Changes to a nanobody designed against ribosomal protein bL21

The target was large ribosomal subunit protein bL21 from Beijerinckia indica subsp. indica.

Target sequence: MFAVIKTGGKQYSVAADDIITVMTLQGEPGDAVTFDSVLMLAGEGEPKIGAPFIAGATVSGEIVEQTRGPKVISFKKRRRQNSKRKRGHRQDLTLVKITGINA

Starting nanobody (VHH), numbered sequentially along the chain: QVQLQESGGGLVQAGGSLRLSCTYSGQSDSIYIMGWFRQAPGKERETVATINFEDGRTQYADAVKGRFTISRDNAKDTVYLEMNSLKPEDTAVYYCASFYLDDDGRSKLNWGQGTQVTVSS

Backbone model:
Amino acid sequence: MFAVIKTGGKQYSVAADDIITVMTLQGEPGDAVTFDSVLMLAGEGEPKIGAPFIAGATVSGEIVEQTRGPKVISFKKRRRQNSKRKRGHRQDLTLVKITGINA
Amino acid sequence: QVQLQESGGGLVQAGGSLRLSCTYSGQSDSIYIMGWFRQAPGKERETVATINFEDGRTQYADAVKGRFTISRDNAKDTVYLEMNSLKPEDTAVYYCASFYLDDDGRSKLNWGQGTQVTVSS
Repeated sequence: MFAVIKTGGKQYSVAADDIITVMTLQGEPGDAVTFDSVLMLAGEGEPKIGAPFIAGATVSGEIVEQTRGPKVISFKKRRRQNSKRKRGHRQDLTLVKITGINA
Repeated sequence: QVQLQESGGGLVQAGGSLRLSCTYSGQSDSIYIMGWFRQAPGKERETVATINFEDGRTQYADAVKGRFTISRDNAKDTVYLEMNSLKPEDTAVYYCASFYLDDDGRSKLNWGQGTQVTVSS
């Protein structure tokens, strides 16, 4: 069985024991999280889809790590331009281990 | 609306291989998952394999793990199912399916017409 959740504006395919990287969530490593925006479920029977979400379906997870996305590339401007560096913005990210799919 | 066309089914001996193809067209930019599902006579349709268009993650039914591979060719707008080490139990009609979001953000499901795969002893 797997589910597709929508979180942080993105869609993630998840099964139990998967580790996914999502847009930052509040909490510390070891904290439980629940995803209640489930777009679809698939497994042994016909797939289920929501309108937009499947009522009563959730996905349980545990925060593994709070981290940051890839380093933003900073380019030095040409000498004839302002030396203003592009301010790096790294997306804060959360690694989550999926502990269960609750349909 | 997404349109799907399947091909590649047929008759094969046990231990053999087939590759199914599913070409998608139409409003395909909003697809978030495509997959292969199968229905054997007298059974419910079941998931075989899926591929997530956002992150490339794949999922497989336990019965096909290690034998089947789902892949996507973006240049050809096609999803494949490579089926190896085929068993008589794999005999079914195989359906391509697309899961996409409409303009209102609702999840939608389109099915292909299906292609017969028959694995003989």

All structures and effects described here were predicted, and none came from measurement.

(1) The first mutant changed phenylalanine 99 to tyrosine and glycine 105 to aspartate, both in the binder's CDR3 loop. Phe99 had rested against target Met40, Pro47 and Ile49, while Gly105 had only grazed target Pro52. Computed binding went up, and this mutant became the current lead. Tyr99 lay against target Val4 and Met40, Asp105 formed a salt bridge with target Lys6, and binder Leu101 gained contact with target Leu39. The new charge pair plausibly helped, although neither change was tested alone.

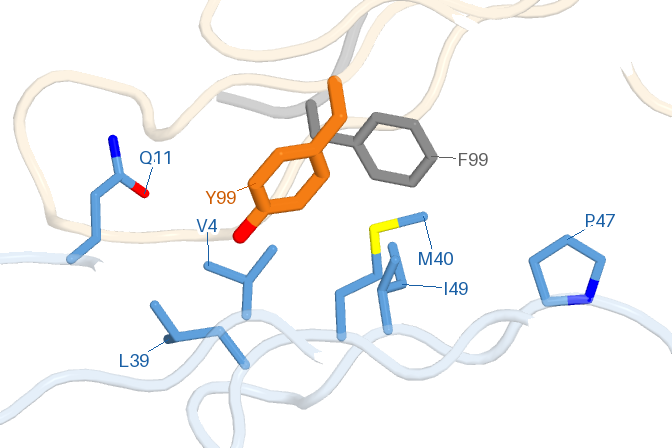
Phenylalanine 99 to tyrosine, with the old side chain in gray, the new one in orange, and target residues including Val4, Met40 and Ile49 in blue. These views use one predicted model apiece and draw its polar contacts as dashes; some don't hold up in repeat predictions, and the text doesn't count them.

(2) Three CDR3 changes came together: tyrosine 99 to glutamine, leucine 101 to tryptophan and aspartate 105 to asparagine. On the target, Tyr99 had touched Val4 and Met40, Leu101 had touched Gln11 and Leu39, and Asp105 had paired with Lys6. Computed binding fell sharply. Gln99 kept target Met40 and hydrogen-bonded to the Leu39 backbone, and Trp101 met target Lys6, Leu39 and Pro52, but Asn105 had no lasting partner. These contacts probably did not compensate for the lost salt bridge.

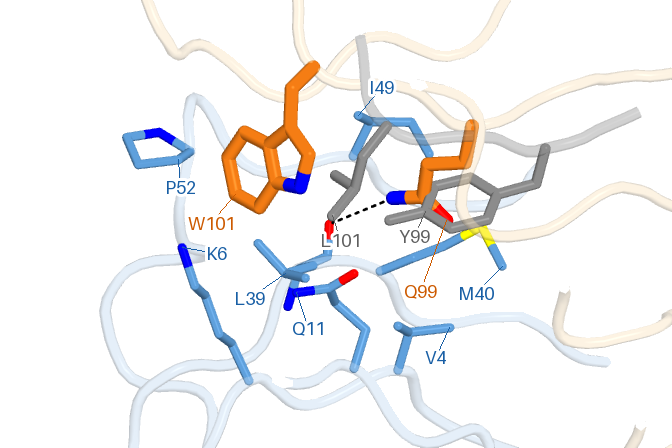
Tyrosine 99 to glutamine and leucine 101 to tryptophan, beside target Lys6, Leu39, Met40 and Pro52.

(3) Tyrosine 32 to asparagine, in CDR1, was paired with leucine 101 to histidine. Tyr32 had lain against target Val4 and Gln11 and hydrogen-bonded to the backbone of Gln11 and Ser13; Leu101 had touched target Gln11 and Leu39. The pair lowered computed binding. His101 kept the leucine's partners, whereas Asn32 made only a hydrogen bond to target Gln11, suggesting a cost for removing the aromatic ring.

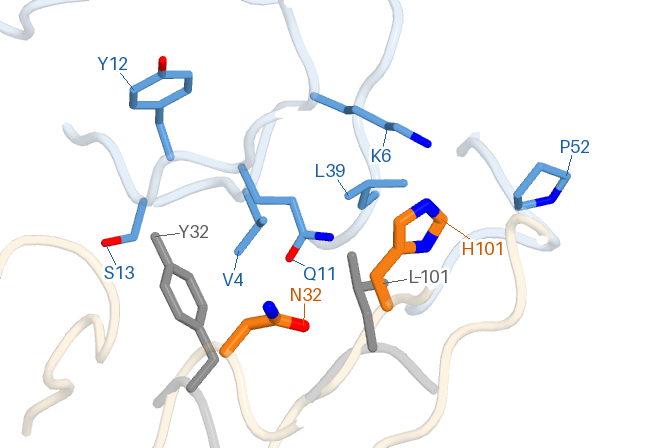
Tyrosine 32 to asparagine and leucine 101 to histidine, near target Val4, Gln11 and Leu39.

(4) This mutant combined threonine 50 to tyrosine in CDR2 with leucine 101 to serine and serine 107 to isoleucine in CDR3. Thr50 had contacted target Phe2, and Leu101 target Gln11 and Leu39. Ser107 had touched target Ile49 and hydrogen-bonded to the Leu39 backbone. A large drop in computed binding followed. The nanobody could not be placed reliably, so no contacts were available to explain it.

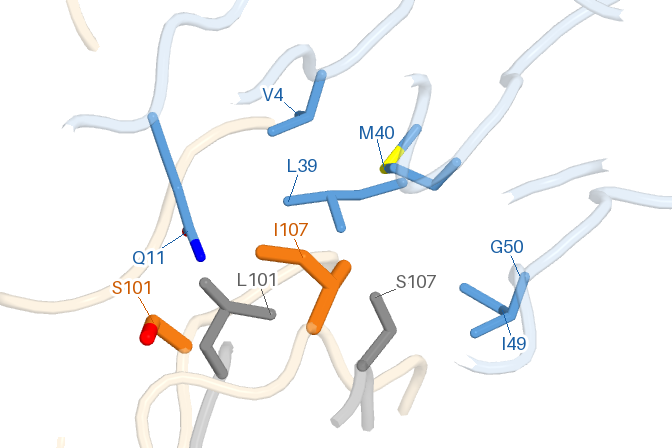
Serine 107 to isoleucine and leucine 101 to serine, with target Gln11, Leu39 and Ile49.

(5) The changes were tyrosine 32 to valine and tyrosine 99 to glutamine. Both rings had touched target Val4, with Tyr32 also engaging target Gln11 and Ser13, and Tyr99 target Met40. Computed binding went down. Val32 retained only target Gln11, and Gln99 only target Met40. Binder Ile33 picked up target Val4, but the smaller side chains probably covered these strands less well.

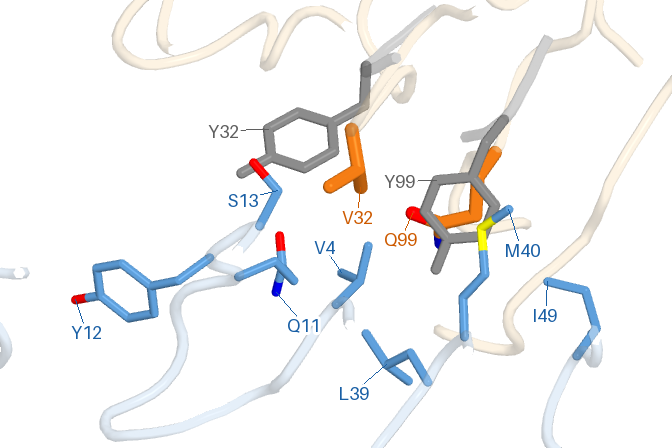
Tyrosine 32 to valine and tyrosine 99 to glutamine, near target Val4, Gln11 and Met40.

(6) Arginine 57 to isoleucine, in CDR2, accompanied leucine 109 to lysine, in CDR3. Arg57 had formed a salt bridge with target Asp18 and a hydrogen bond to the Ser13 backbone, and Leu109 had rested on target Pro47 and Ile49. Computed binding ended far below that of the current lead. The nanobody shifted, with Ile57 touching target Ser13 and Lys109 touching target Ile49 and pairing with target Glu46. The new salt bridge apparently could not replace what the arginine and leucine had provided.

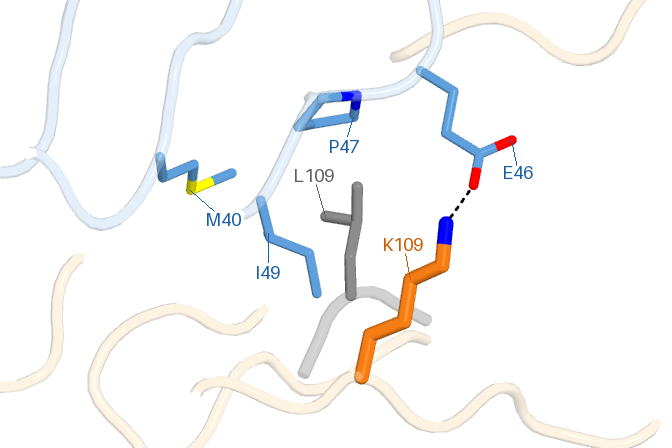
Leucine 109 to lysine, beside target Glu46, Pro47 and Ile49.

(7) Two CDR3 side chains were shortened, tyrosine 99 to valine and leucine 101 to valine. The first had touched target Val4 and Met40, the second target Gln11 and Leu39. This sent computed binding steeply down. Val99 contacted target Met40 and Ile49, Val101 had no stable contact, and binder Tyr32 lost its hydrogen bonds to the target backbone. Shrinking both residues may have left too little nonpolar bulk against the strands.

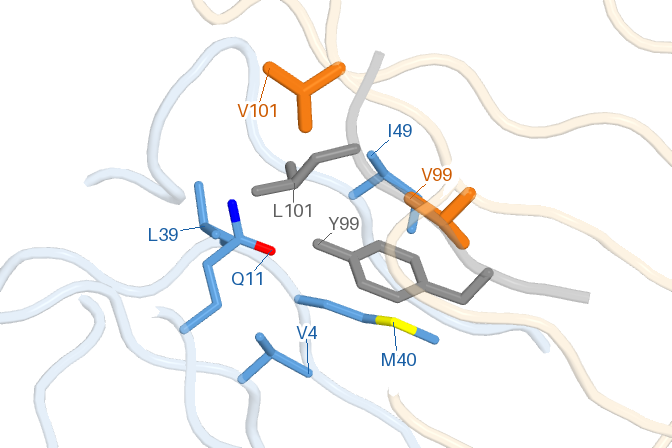
Tyrosine 99 to valine and leucine 101 to valine, with target Gln11, Leu39, Met40 and Ile49.

(8) Serine 107 to alanine was made with leucine 109 to tyrosine. Both original residues had touched target Ile49; Ser107 had also bonded to the backbone of target Leu39, and Leu109 had met target Pro47. Computed binding went down greatly, and no dependable model of the complex emerged. Crowding by the larger ring was one possible cause, but there were no contacts to confirm it.

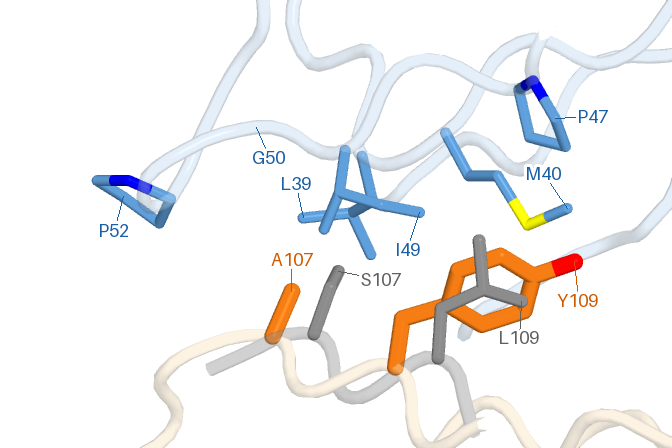
Serine 107 to alanine and leucine 109 to tyrosine, near target Leu39, Pro47 and Ile49.

(9) The next changes were threonine 50 to isoleucine and tyrosine 99 to leucine. Thr50 had sat against target Phe2, and Tyr99 against target Val4 and Met40. The result was lower computed binding. Ile50 still met target Phe2 and Leu99 kept target Met40, but binder Tyr32 lost its hydrogen bonds and binder Arg45 its packing against target Glu46. The altered shapes may have disturbed the fit elsewhere.

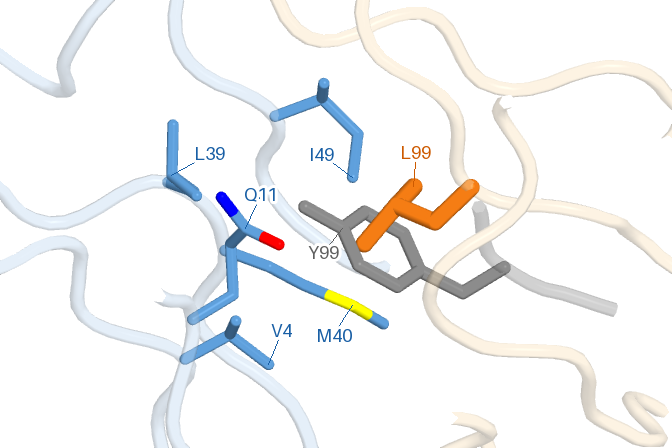
Tyrosine 99 to leucine, beside target Val4, Leu39 and Met40.

(10) Tyrosine 32 to asparagine returned, now with threonine 50 to valine. Tyr32 had engaged target Val4, Gln11 and Ser13, and Thr50 target Phe2. Computed binding declined. Val50 preserved the contact with target Phe2, while Asn32 held nothing consistently. As in mutant 3, the missing ring was a likely contributor, though it was not isolated.

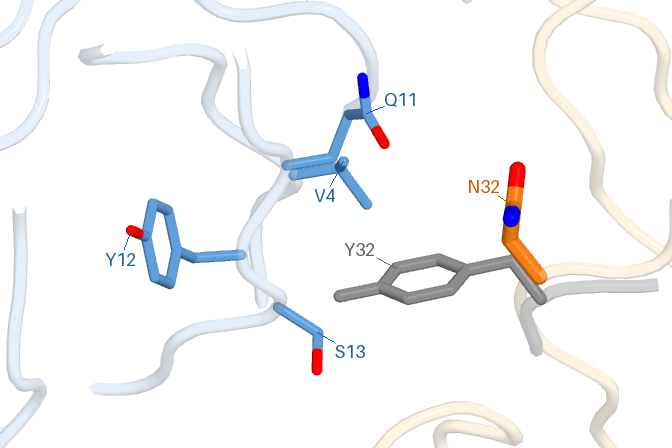
Tyrosine 32 to asparagine, with target Val4, Gln11, Tyr12 and Ser13.

(11) This mutant carried tyrosine 32 to histidine, isoleucine 33 to leucine and tyrosine 99 to valine. On the target, Tyr32 had engaged Val4, Gln11 and Ser13, its CDR1 neighbor Ile33 had only brushed Phe2, Val4 and Ser13, and Tyr99 had touched Val4 and Met40. There was a steep fall in computed binding. The binder's position was too uncertain to show which change mattered.

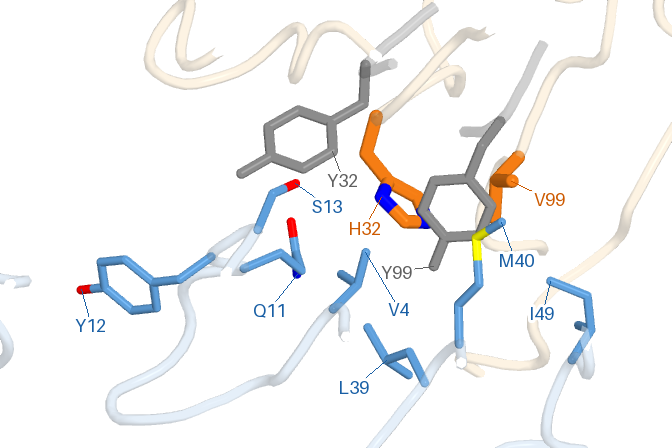
Tyrosine 32 to histidine and tyrosine 99 to valine, near target Val4, Gln11 and Met40.

(12) Tyrosine 99 to arginine was combined with serine 107 to glycine. Tyr99 had covered target Val4 and Met40, and Ser107 had contacted target Ile49 and the Leu39 backbone. Computed binding dropped by a wide margin, with no reliable placement of the nanobody. A charge facing nonpolar residues and a more flexible loop were both possible causes, on chemical grounds alone.

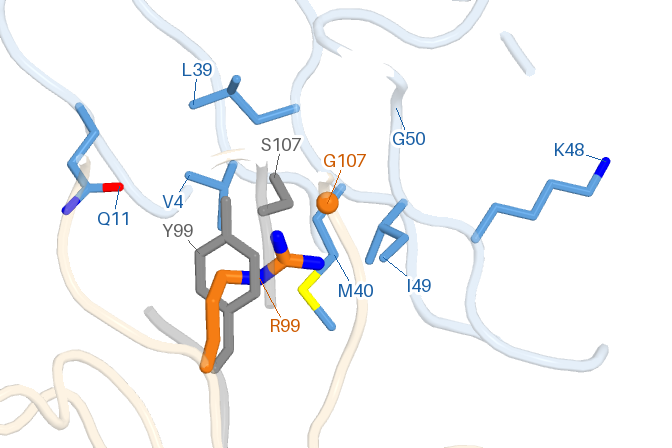
Tyrosine 99 to arginine and serine 107 to glycine, overlaid on the current lead's pose beside target Val4, Met40 and Ile49.

(13) The changes were tyrosine 32 to histidine, tyrosine 99 to valine and aspartate 105 to glycine. The tyrosines had together engaged target Val4, Gln11, Ser13 and Met40, and Asp105 had paired with target Lys6. Computed binding went far down. The modelled arrangement was unreliable, although glycine could not have kept the salt bridge, which may have added to the cost of replacing both tyrosines.

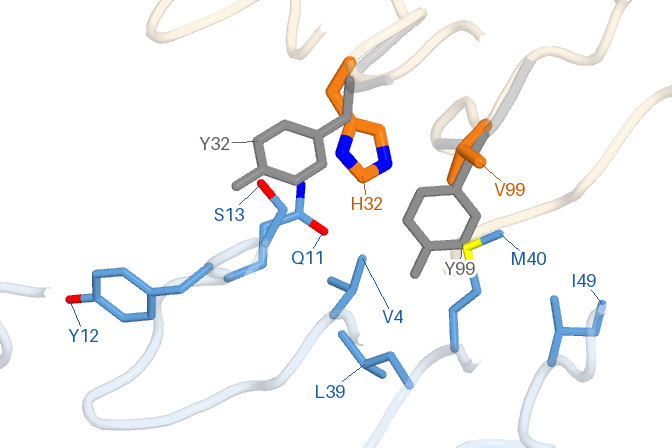
Tyrosine 32 to histidine and tyrosine 99 to valine, overlaid on the current lead's pose near target Val4, Gln11 and Met40.

(14) Isoleucine 33 to aspartate, tyrosine 99 to glutamine and leucine 101 to tyrosine were introduced together. Ile33 had lightly touched target Phe2, Val4 and Ser13, while Tyr99 had met target Val4 and Met40, and Leu101 target Gln11 and Leu39. The combination greatly reduced computed binding. No trustworthy complex was obtained, so a mismatch between the more polar side chains and this largely nonpolar patch remained conjecture.

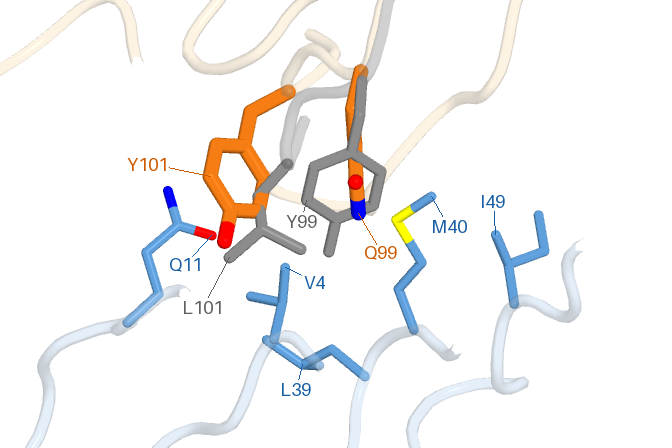
Tyrosine 99 to glutamine and leucine 101 to tyrosine, overlaid on the current lead's pose with target Val4, Leu39 and Met40.

(15) This mutant changed tyrosine 32 to phenylalanine, isoleucine 33 to leucine and threonine 50 to serine. Tyr32 had touched target Val4 and Gln11 and bonded to the backbone of Gln11 and Ser13. Ile33 had skimmed target Phe2, Val4 and Ser13, and Thr50 had contacted target Phe2. Computed binding rose, and all three changes passed into the current lead. Phe32 lay along target Val4, Gln11, Tyr12 and Ser13, and both Leu33 and Ser50 met target Phe2. Broader packing seemingly outweighed the loss of the tyrosine's hydrogen bonds and of the one from binder Arg57 to target Ser13, though no single change could be credited.

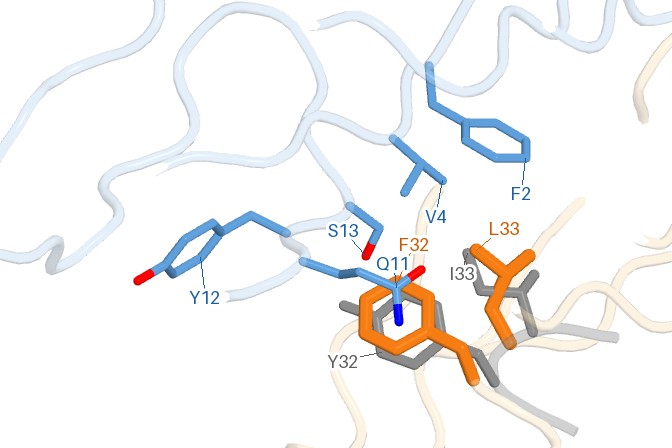
Tyrosine 32 to phenylalanine and isoleucine 33 to leucine, beside target Phe2, Val4, Gln11 and Tyr12.

(16) Tyrosine 99 to valine was paired with serine 107 to valine. In the current lead, Tyr99 had touched target Val4 and Met40, and Ser107 target Ile49. The pair raised computed binding, making this mutant the current lead. Val99 kept target Met40, and Val107 spanned target Leu39, Met40 and Ile49. Binder Arg57 regained its bond to target Ser13, and the backbone bond of binder Arg45 moved from target Glu46 to Gly45. Val99 had accompanied large losses in mutants 7, 11 and 13, so its effect probably depended on context. Here Val107 added nonpolar bulk while Phe32, Leu101 and Asp105 stayed in place.

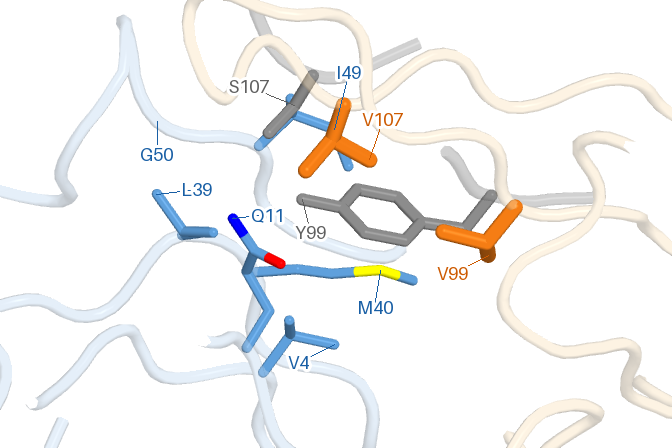
Tyrosine 99 to valine and serine 107 to valine, with target Leu39, Met40 and Ile49.

(17) Leucine 33 to isoleucine was combined with arginine 57 to glutamate. Leu33 had rested on target Phe2, and Arg57 had engaged target Asp18 and the Ser13 backbone. Computed binding went down sharply. Ile33 still reached target Phe2 and also touched Ser13, but Glu57 put a negative charge near target Asp18. Replacing a salt bridge with repulsion was the likelier cause.

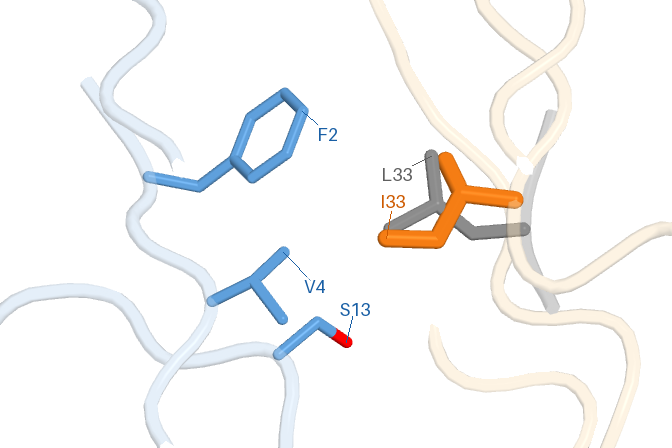
Leucine 33 to isoleucine, near target Phe2, Val4 and Ser13.

Mutant 16 was the best design overall, with a confidently predicted interface and computed binding far above that of the starting nanobody. It differed from the start by Phe32, Leu33, Ser50, Val99, Asp105 and Val107.

Final sequence: QVQLQESGGGLVQAGGSLRLSCTYSGQSDSIFLMGWFRQAPGKERETVASINFEDGRTQYADAVKGRFTISRDNAKDTVYLEMNSLKPEDTAVYYCASVYLDDDDRVKLNWGQGTQVTVSS

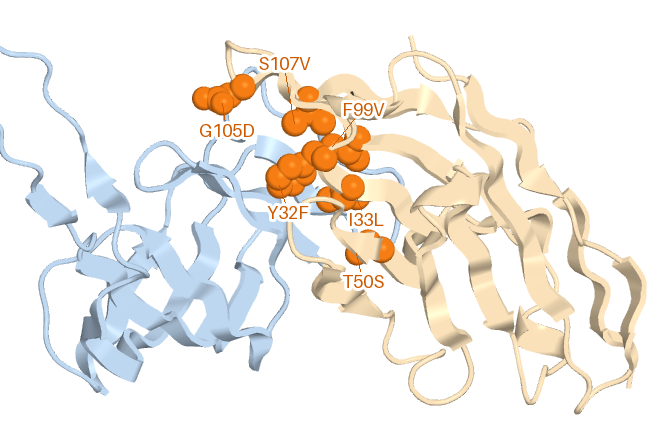
The whole final complex, with the target in pale blue, the binder in pale orange and side chains that differ from the start as orange spheres.

The predictions favored a binder that covered the target's nonpolar strand residues and paired with two of its charges. They favored an aromatic ring at binder position 32, phenylalanine in the best design, against target Val4, Gln11 and Tyr12, with Leu33 and a small residue at 50 beside target Phe2. In CDR3, they favored compact nonpolar side chains at 99 and 107 together over target Leu39, Met40 and Ile49, with leucines at 101 and 109. The charge pairs joined binder Arg57 to target Asp18 and binder Asp105 to target Lys6. Binder framework residues Phe37, Glu44, Arg45, Thr47 and Trp111 held the target loop from Gly43 to Pro47, but were never varied.

Computed binding went down in every mutant that removed either salt bridge, placed asparagine, valine or histidine at 32, placed glutamine or arginine at 99, or replaced Leu101 or Leu109. The predictions therefore argued against these changes, although each was seen only in combination with others.